Minibinder variants against a Streptomyces PLAT domain-containing protein

The binder covers an exposed strand edge on a PLAT domain-containing protein from Streptomyces, together with the adjoining sheet face and loops bearing proline and aromatic residues. In the starting design, a 94-residue minibinder, the first strand pairs with that edge while three helices contact the neighboring surface.

Target sequence: MADNGSARLAAGAVTFVTANEDRDHDTGINISVRTPDGVEAASISVPFGQFKDGTTAGPYPLDVLTETTKDGLSNGTATVTIHPNGDDTWRFDMRLRLRFTDNTHLSVSAENIELNDDRNTTQISLGGPPN

Starting binder sequence: QKVKVTESKDPGGSPMERSAEEAMALTPAQRPGFYFRVLQSAIKNDDLERAMITYLYIRDQARKKATRHLYSKVYREAKKAVKAYIAERKRRNQ

Predicted structure:
């Protein structure tokens, strides 16, 4: 089974593990997966509240938006945006998995993400060779 | 923050990885049933936080134009299940 950079993005899923004890069941989080040149390949918006440490939200399937390839997503980003319902700091881990048509996976594990109403967005690299 | 990126041919073996693979394998029509079962499991385990965020996800999908037709029935059932669960919890705490 050969590595296939032209394989297409087929599916994705994301899971969050929170380290916060406050609850806000209406607070949202958006994940946007983009190529380095800005093409939005997949996205999802989900409710995300502050929960006890170790509380798991998900898995949530991503909506695949634009056809992209494994090579096309190389050096891309997952942009994580929260929509807080107050001025509080959210600490959480994110697990993002992307499946390609050749049944390979790209797994992104981001630990200790810290976002709040002042800094509500961060970008996580999908990895890849240097430009 | 720490970031790890791995490319693999295997879906992974951890419970979280298996759950993500199950979610990715579902057709859109299968997803509402899956999340209803997640909700029921959370209720059975008295996991209020997981039950509520699962319910809110189902509700949000039932309110979106693109997914309303898939989730409307499950949303009605999820609402009933959560109402009964909250009522039961209140009785326990009296």
């Amino acid at each position: 089974m050969a590595d296939n950079g032209s394989a297409r993005l087929a599916a994705g899923a994301v899971t969050f593990v929170t380290a916060n004890e406050d609850r806000d069941h209406d607070t949202g989080i958006n994940i946007s997966v983009r190529t380095p040149d800005g093409v939005e390949a997949a996205s999802i918006s989900v409710p995300f509240g502050q929960f006890k440490d170790g509380t798991t939200a998900g898995p949530y399937p991503l909506d695949v938006l634009t056809e992209t390839t494994k090579d096309g997503l190389s050096n891309g980003t997952a942009t994580v945006t929260i929509h807080p319902n107050g001025d509080d700091t959210w600490r959480f881990d994110m697990r993002l998995r992307l499946r390609f048509t050749d049944n390979t996976h790209l797994s992104v594990s981001a630990e200790n993400i810290e976002l709040n109403d002042d800094r509500n967005t961060t970008q996580i690299s999908l990895g890849g060779p240097p430009n | 923050q720490k970031v790890k990126v791995t490319e693999s041919k295997d879906p992974g073996g951890s419970p979280m990885e298996r759950s993500a693979e199950e979610a990715m394998a579902l057709t859109p029509a299968q997803r509402p049933g899956f999340y209803f079962r997640v909700l029921q499991s959370a209720i059975k385990n008295d996991d209020l936080e997981r039950a509520m965020i699962t319910y809110l996800y189902i509700r949000d999908q039932a309110r979106k134009k693109a997914t309303r037709h898939l989730y409307s029935k499950v949303y009605r059932e999820a609402k009933k299940a959560v109402k009964a669960y909250i009522a039961e919890r209140k009785r326990r705490n009296q």

All structures and effects on binding here are computed rather than measured, so they may be mistaken. Each variant is made from the parent, meaning the best design so far, and compared with it. Mutations are always in the binder.

1. M24V changes a methionine in the first helix that lies against target A11, G12, A13, R97 and R99, with its backbone hydrogen-bonded to R99. Predicted binding is much weaker. The variant has no reliable placement on the target, so its contacts are unknown. Valine branches close to the backbone and may be poorly shaped to reach into this patch.

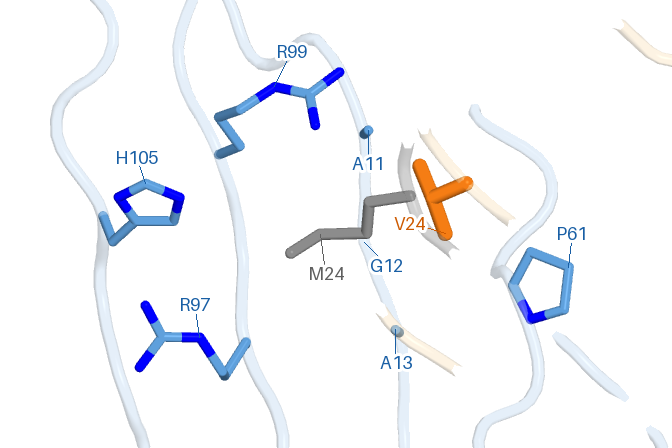
M24V laid onto the parent's pose near target A11, G12, A13, R97 and R99, with the old side chain gray, the new one orange and target residues blue. Each close-up shows one of several predicted models, with close polar atoms joined by dashes; only those that persist from model to model count as bonds in the text.

2. T6E replaces a strand threonine whose backbone pairs with that of target S107. The mutation is computed to be strongly unfavorable, and no dependable complex emerges. Although the contact uses backbone atoms, the side chain may still matter, since threonine favors an extended strand more than glutamate does.

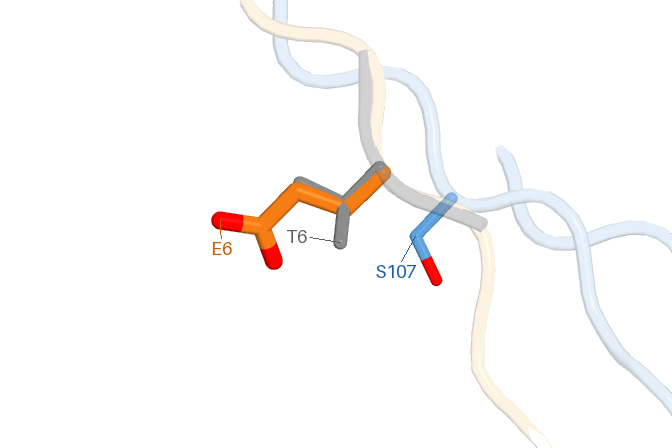
T6E beside target S107.

3. I53V shortens a third-helix residue that rests on target F51 and A57. Predicted binding becomes far weaker, leaving the binder's position uncertain. Valine keeps the branching and hydrophobic character of isoleucine, which suggests that the missing carbon is needed for close packing.

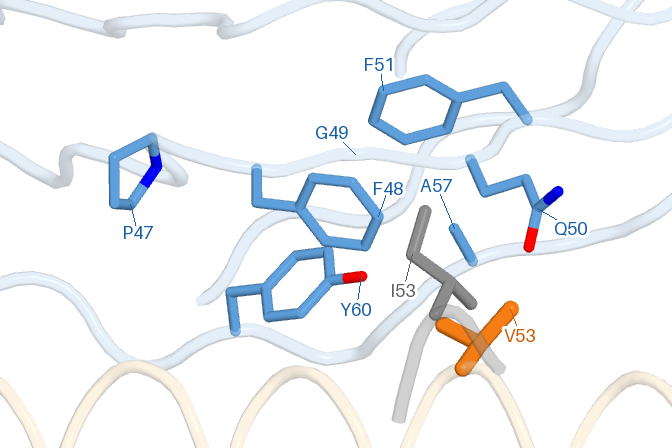
I53V among target F48, G49, F51, A57 and Y60.

4. E49G+R50L alters neighbors in the third helix. Binder E49 forms a salt bridge with target R23 and touches F51, while binder R50 hydrogen-bonds to the target backbone at T56 and G58. The pair is computed to be unfavorable. The glycine has no stable contact, the leucine only grazes target Y60, and binder Y35 loses its hydrogen bond to target P59. Leucine cannot replace the arginine's hydrogen bonds, a plausible cost, though the two mutations are not separated.

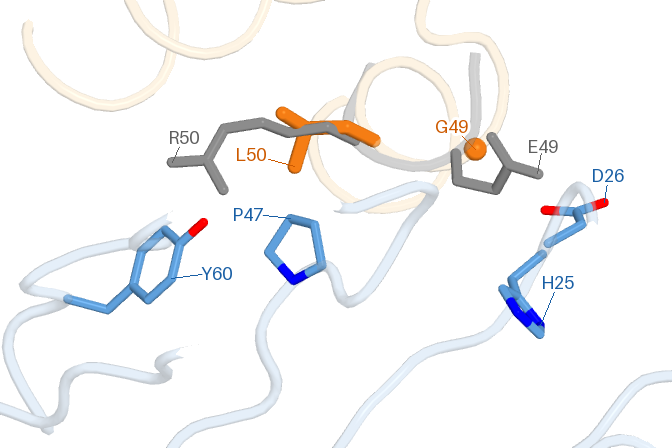
E49G+R50L, with the parent laid onto the new pose, near target H25, D26, P47 and Y60.

5. S8Q lengthens a strand residue that pairs through its backbone with target H105. The result is much weaker predicted binding, with no trustworthy bound arrangement. Glutamine could in principle make the same backbone bond, so its larger side chain may be hard to accommodate here.

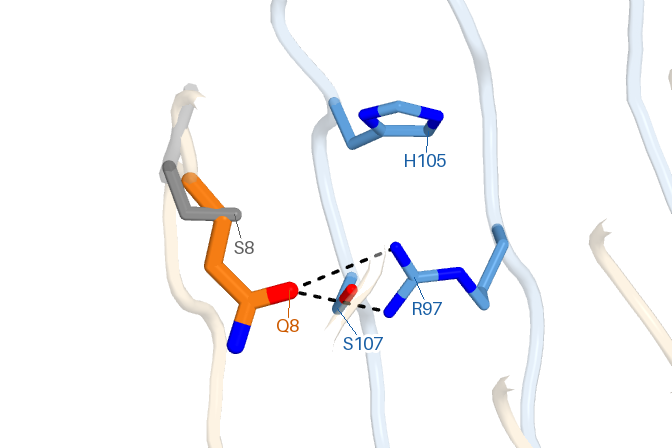
S8Q near target R97, H105 and S107.

6. R31A+R50Y replaces two arginines: R31 in the second helix leans on target P61, and R50 bonds to the backbone of target T56 and G58. This combination is computed to be highly unfavorable. The binder cannot be placed with confidence. Lost packing against the proline, lost hydrogen bonds or the bulk of the new ring could each contribute.

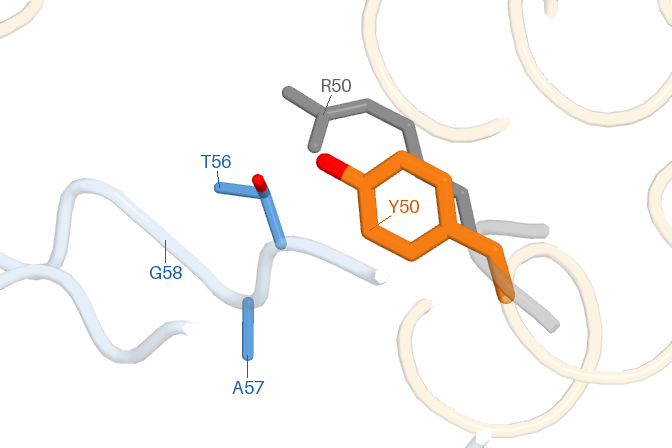
R50Y laid onto the parent's pose beside target T56, A57 and G58.

7. V5F+L48A enlarges a strand valine nestled against target L106, V108 and L126, and trims a third-helix leucine with no persistent target contact. Predicted binding is far weaker, and the complex is poorly defined. Phenylalanine may crowd the hydrophobic patch, or alanine may loosen the binder's own fold.

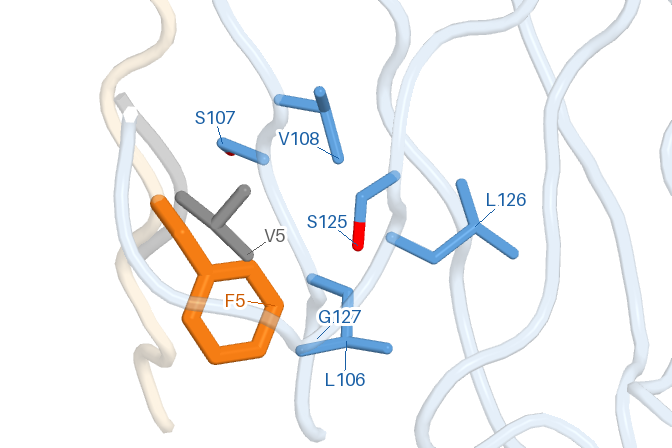
V5F beside target L106, V108 and L126.

8. M24W puts tryptophan in place of the methionine that contacts target A11, G12, A13, R97 and R99. The change is computed to be very unfavorable and yields no convincing pose. Taken with M24V, this suggests that hydrophobicity alone is insufficient and that a slender, adaptable side chain fits better.

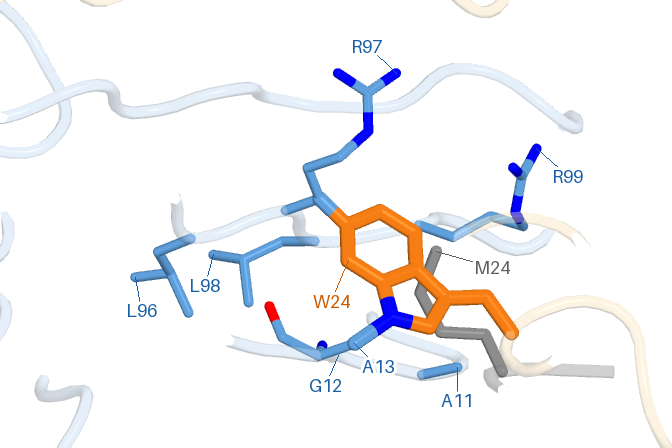
M24W near target A11, G12, A13, R97 and R99.

9. D10G removes the side chain of an aspartate in the loop after the binder's strand, where it only brushes target R97 and H105. Predicted binding is much stronger, and this variant becomes the parent. The glycine backbone hydrogen-bonds to target R97 and H105 and to the backbone of N103. Binder E17 and A20 also gain packing against target R97, although binder Y57 loses its packing on target P47. Glycine's conformational freedom probably lets the loop turn its backbone toward these partners.

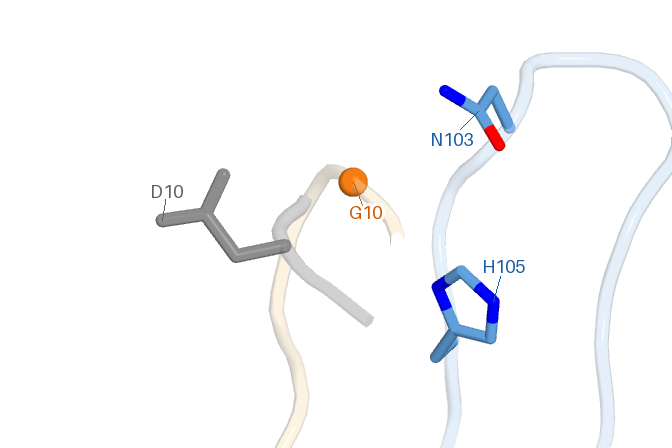
D10G beside target N103 and H105.

10. P11I+Y35L changes a loop proline whose backbone bonds to target R97, and a second-helix tyrosine that bonds to the backbone of target P59 and touches P61. Together they make predicted binding far weaker, with no credible docked structure. Isoleucine lacks proline's constraint on the loop and leucine lacks tyrosine's hydroxyl, so either could be responsible.

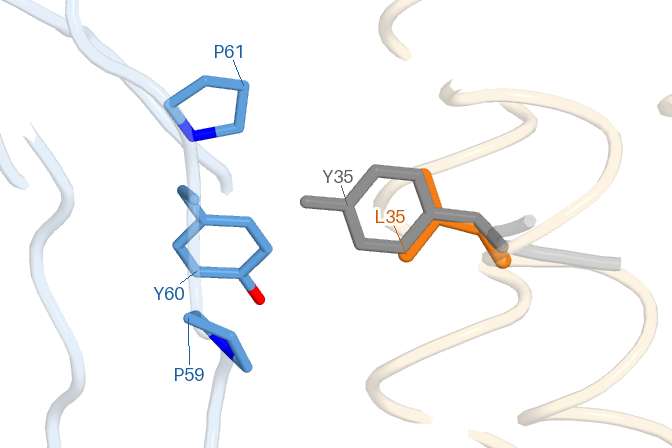
Y35L laid onto the parent's pose near target P59, Y60 and P61.

11. E49G+D60Y replaces two acidic residues in the third helix. In this parent, E49 lies against target F51, K52 and T55, and D60 against target P47. The pair is computed to be favorable, and both mutations are carried forward. Binder G49 scarcely reaches target T55, while binder Y60 rests on target P47 and hydrogen-bonds to the backbone of S45. Aromatic rings pack well on proline, making the tyrosine a plausible contributor, but its effect is not isolated.

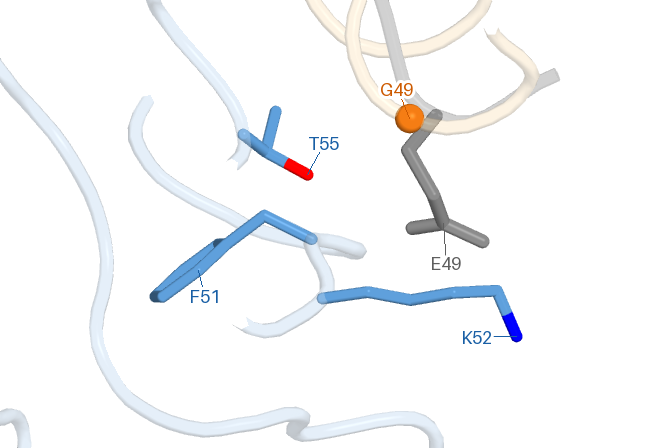
E49G beside target F51, K52 and T55.

12. Y60W exchanges the binder tyrosine that contacts target S45 and P47 for a larger aromatic residue. Predicted binding is essentially unchanged, so the parent stays. Tryptophan covers target V46 and P47 without the bond to S45. That bond may matter little, or the broader ring may compensate for it.

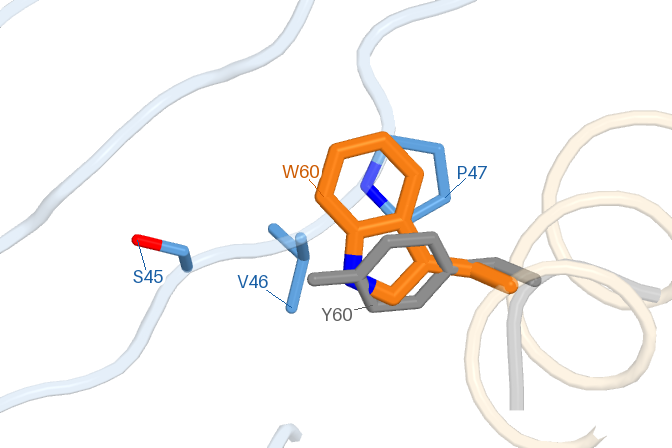
Y60W near target S45, V46 and P47.

13. E17N+A23R changes two first-helix residues: E17 forms a salt bridge with target R97 and lies against it, and A23 touches target P59. The variant is computed to be strongly unfavorable, and its contacts cannot be assigned reliably. Asparagine gives up the charge pairing, while arginine adds bulk and positive charge to a helix facing target arginines. Either may disrupt the fit.

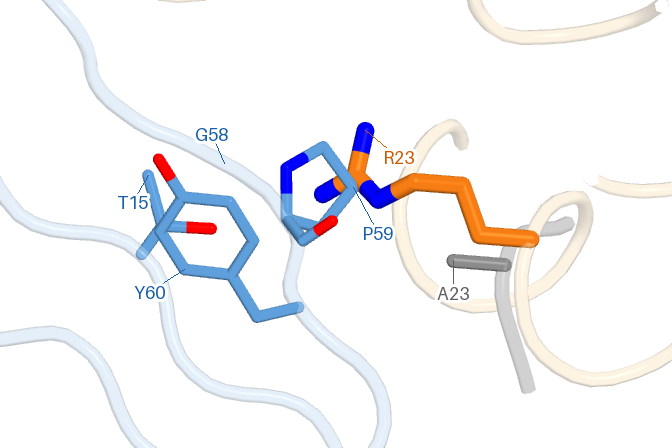
A23R laid onto the parent's pose near target T15, G58, P59 and Y60.

14. M16S+A23L shrinks a first-helix methionine lying on target T15 and R95, and enlarges the alanine at target P59. Predicted binding is stronger, making this the new parent. Serine keeps only a faint contact with target T15 and R95, while leucine spreads across target P59, Y60 and P61. The binder backbone gains a hydrogen bond from M24 to target R99 and loses one from P11 to target R97. Wider nonpolar coverage by leucine could explain the gain, though serine may also contribute.

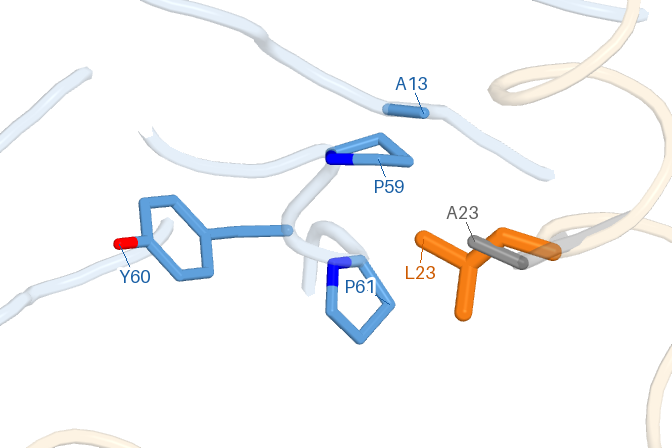
A23L beside target A13, P59, Y60 and P61.

15. E7L replaces a strand glutamate that, in this parent, makes only glancing contact with target K70 and H105. The mutation is computed to be about neutral and is not kept. Leucine settles against target K70, apparently trading one marginal interaction for another.

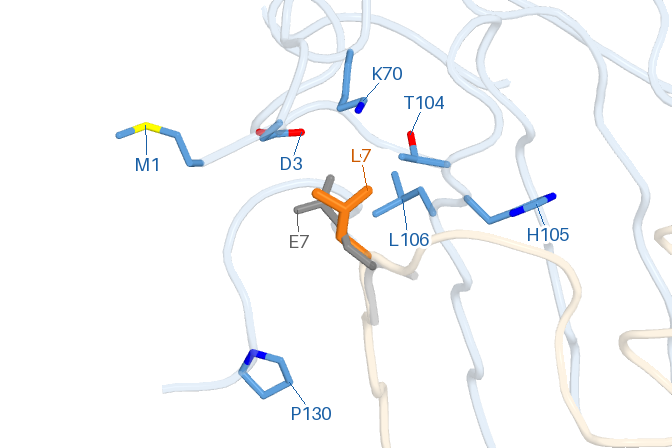
E7L near target D3, K70, T104 and H105.

16. V5N+R50F changes the valine against target L106, V108 and L126, and the arginine that touches target T56 and bonds to the backbone of T56 and G58. Weaker predicted binding follows. Asparagine contacts target L126 and G127 but leaves L106 and V108, while phenylalanine touches target T56 without hydrogen bonding. Both losses are plausible costs, and their shares are unknown.

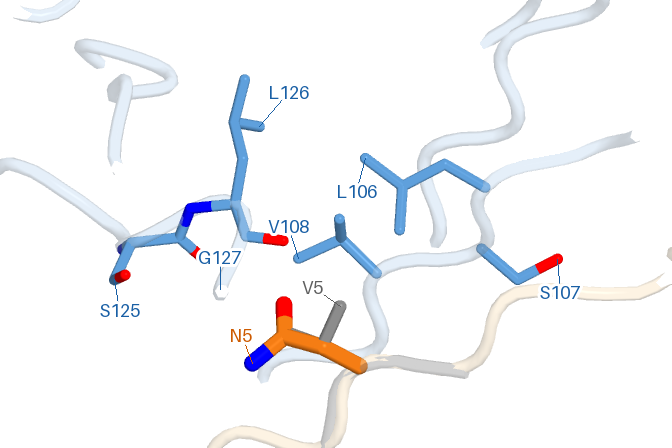
V5N near target L106, V108, L126 and G127.

17. K2Q+G49H changes a strand lysine paired with the backbone of target E111, and the binder glycine that just reaches target T55. Predicted binding stays about the same, and the parent is retained. Glutamine preserves the strand pairing, and histidine meets target F51, K52 and T55. These added contacts bring no evident gain, suggesting that binder position 49 contributes little, unless the mutations offset each other.

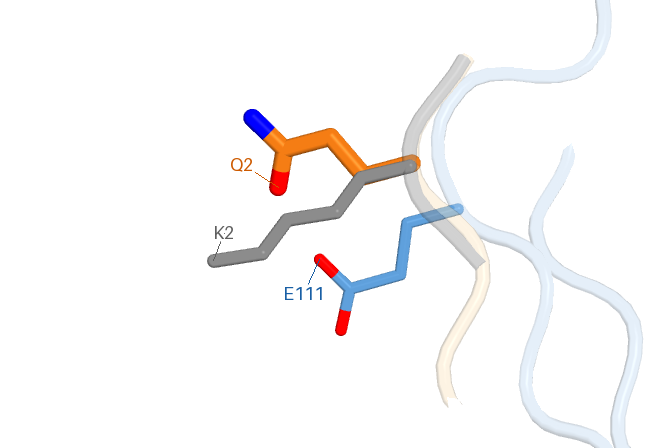
K2Q beside target E111.

18. E21Y+M24N replaces a first-helix glutamate salt-bridged to target R97, and the methionine lying on target A11, G12, A13, R97 and R99. The pair is computed to be roughly neutral and is not adopted. Tyrosine rests on target R97 and H105. Asparagine retains much of the methionine's footprint and adds hydrogen bonds to the target backbone at G12, A13 and R97. Meanwhile, binder G10 loses its bonds to target N103 and H105, and binder E17 loses its salt bridge. The gains and losses may balance.

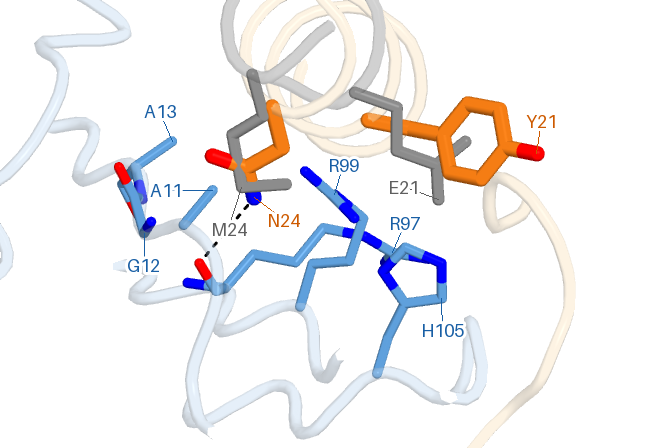
E21Y+M24N among target A11, G12, A13, R97, R99 and H105.

The best design overall is variant 14, which carries D10G+M16S+A23L+E49G+D60Y relative to the start. Its predicted binding is much stronger than that of the starting design, and its interface is modelled with confidence.

Final binder sequence: QKVKVTESKGPGGSPSERSAEELMALTPAQRPGFYFRVLQSAIKNDDLGRAMITYLYIRYQARKKATRHLYSKVYREAKKAVKAYIAERKRRNQ

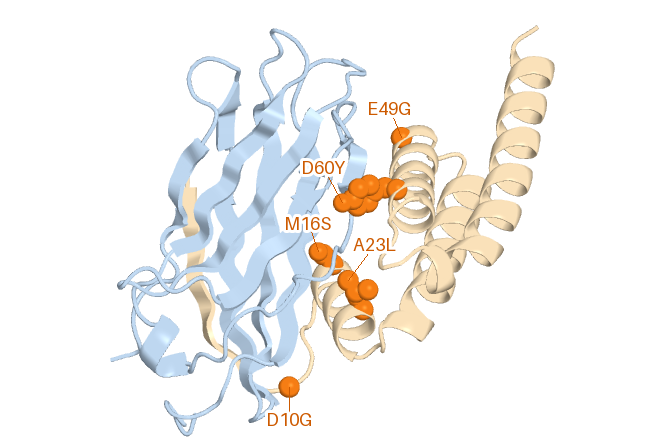
The whole final complex, with the target pale blue, the binder pale orange and side chains that differ from the start shown as orange spheres.

The predictions favor a binder strand that pairs through positions 2, 4, 6 and 8 with target E111, S109, S107 and H105. Strand-forming threonine suits binder position 6, small serine suits position 8, and valines at 3 and 5 cover nearby hydrophobic residues. Glycine at binder position 10 gives the clearest individual gain, probably by letting the loop backbone engage target R97, N103 and H105.

On the binder's helices, the favored arrangement places acidic residues at 17 and 21 beside target R97, and flexible methionine at 24 against target A11 to A13. Hydrogen-bonding asparagine is tolerated at binder position 24 alongside E21Y. Binder I53 supplies hydrophobic packing near target F51 and A57. With support only from paired mutations, the predictions also favor binder L23 and Y35 at target P59, binder R50 donating hydrogen bonds to target T56 and G58, and an aromatic residue at binder position 60 over target P47. Binder positions 2, 7 and 49 appear more permissive.

The predictions argue against T6E, S8Q, M24V, M24W and I53V, each of which is costly alone. Less directly, they discourage bulky or polar replacements for binder V5, arginine at binder position 23, and giving up the hydrogen bonds that binder Y35 and R50 make to the target's backbone.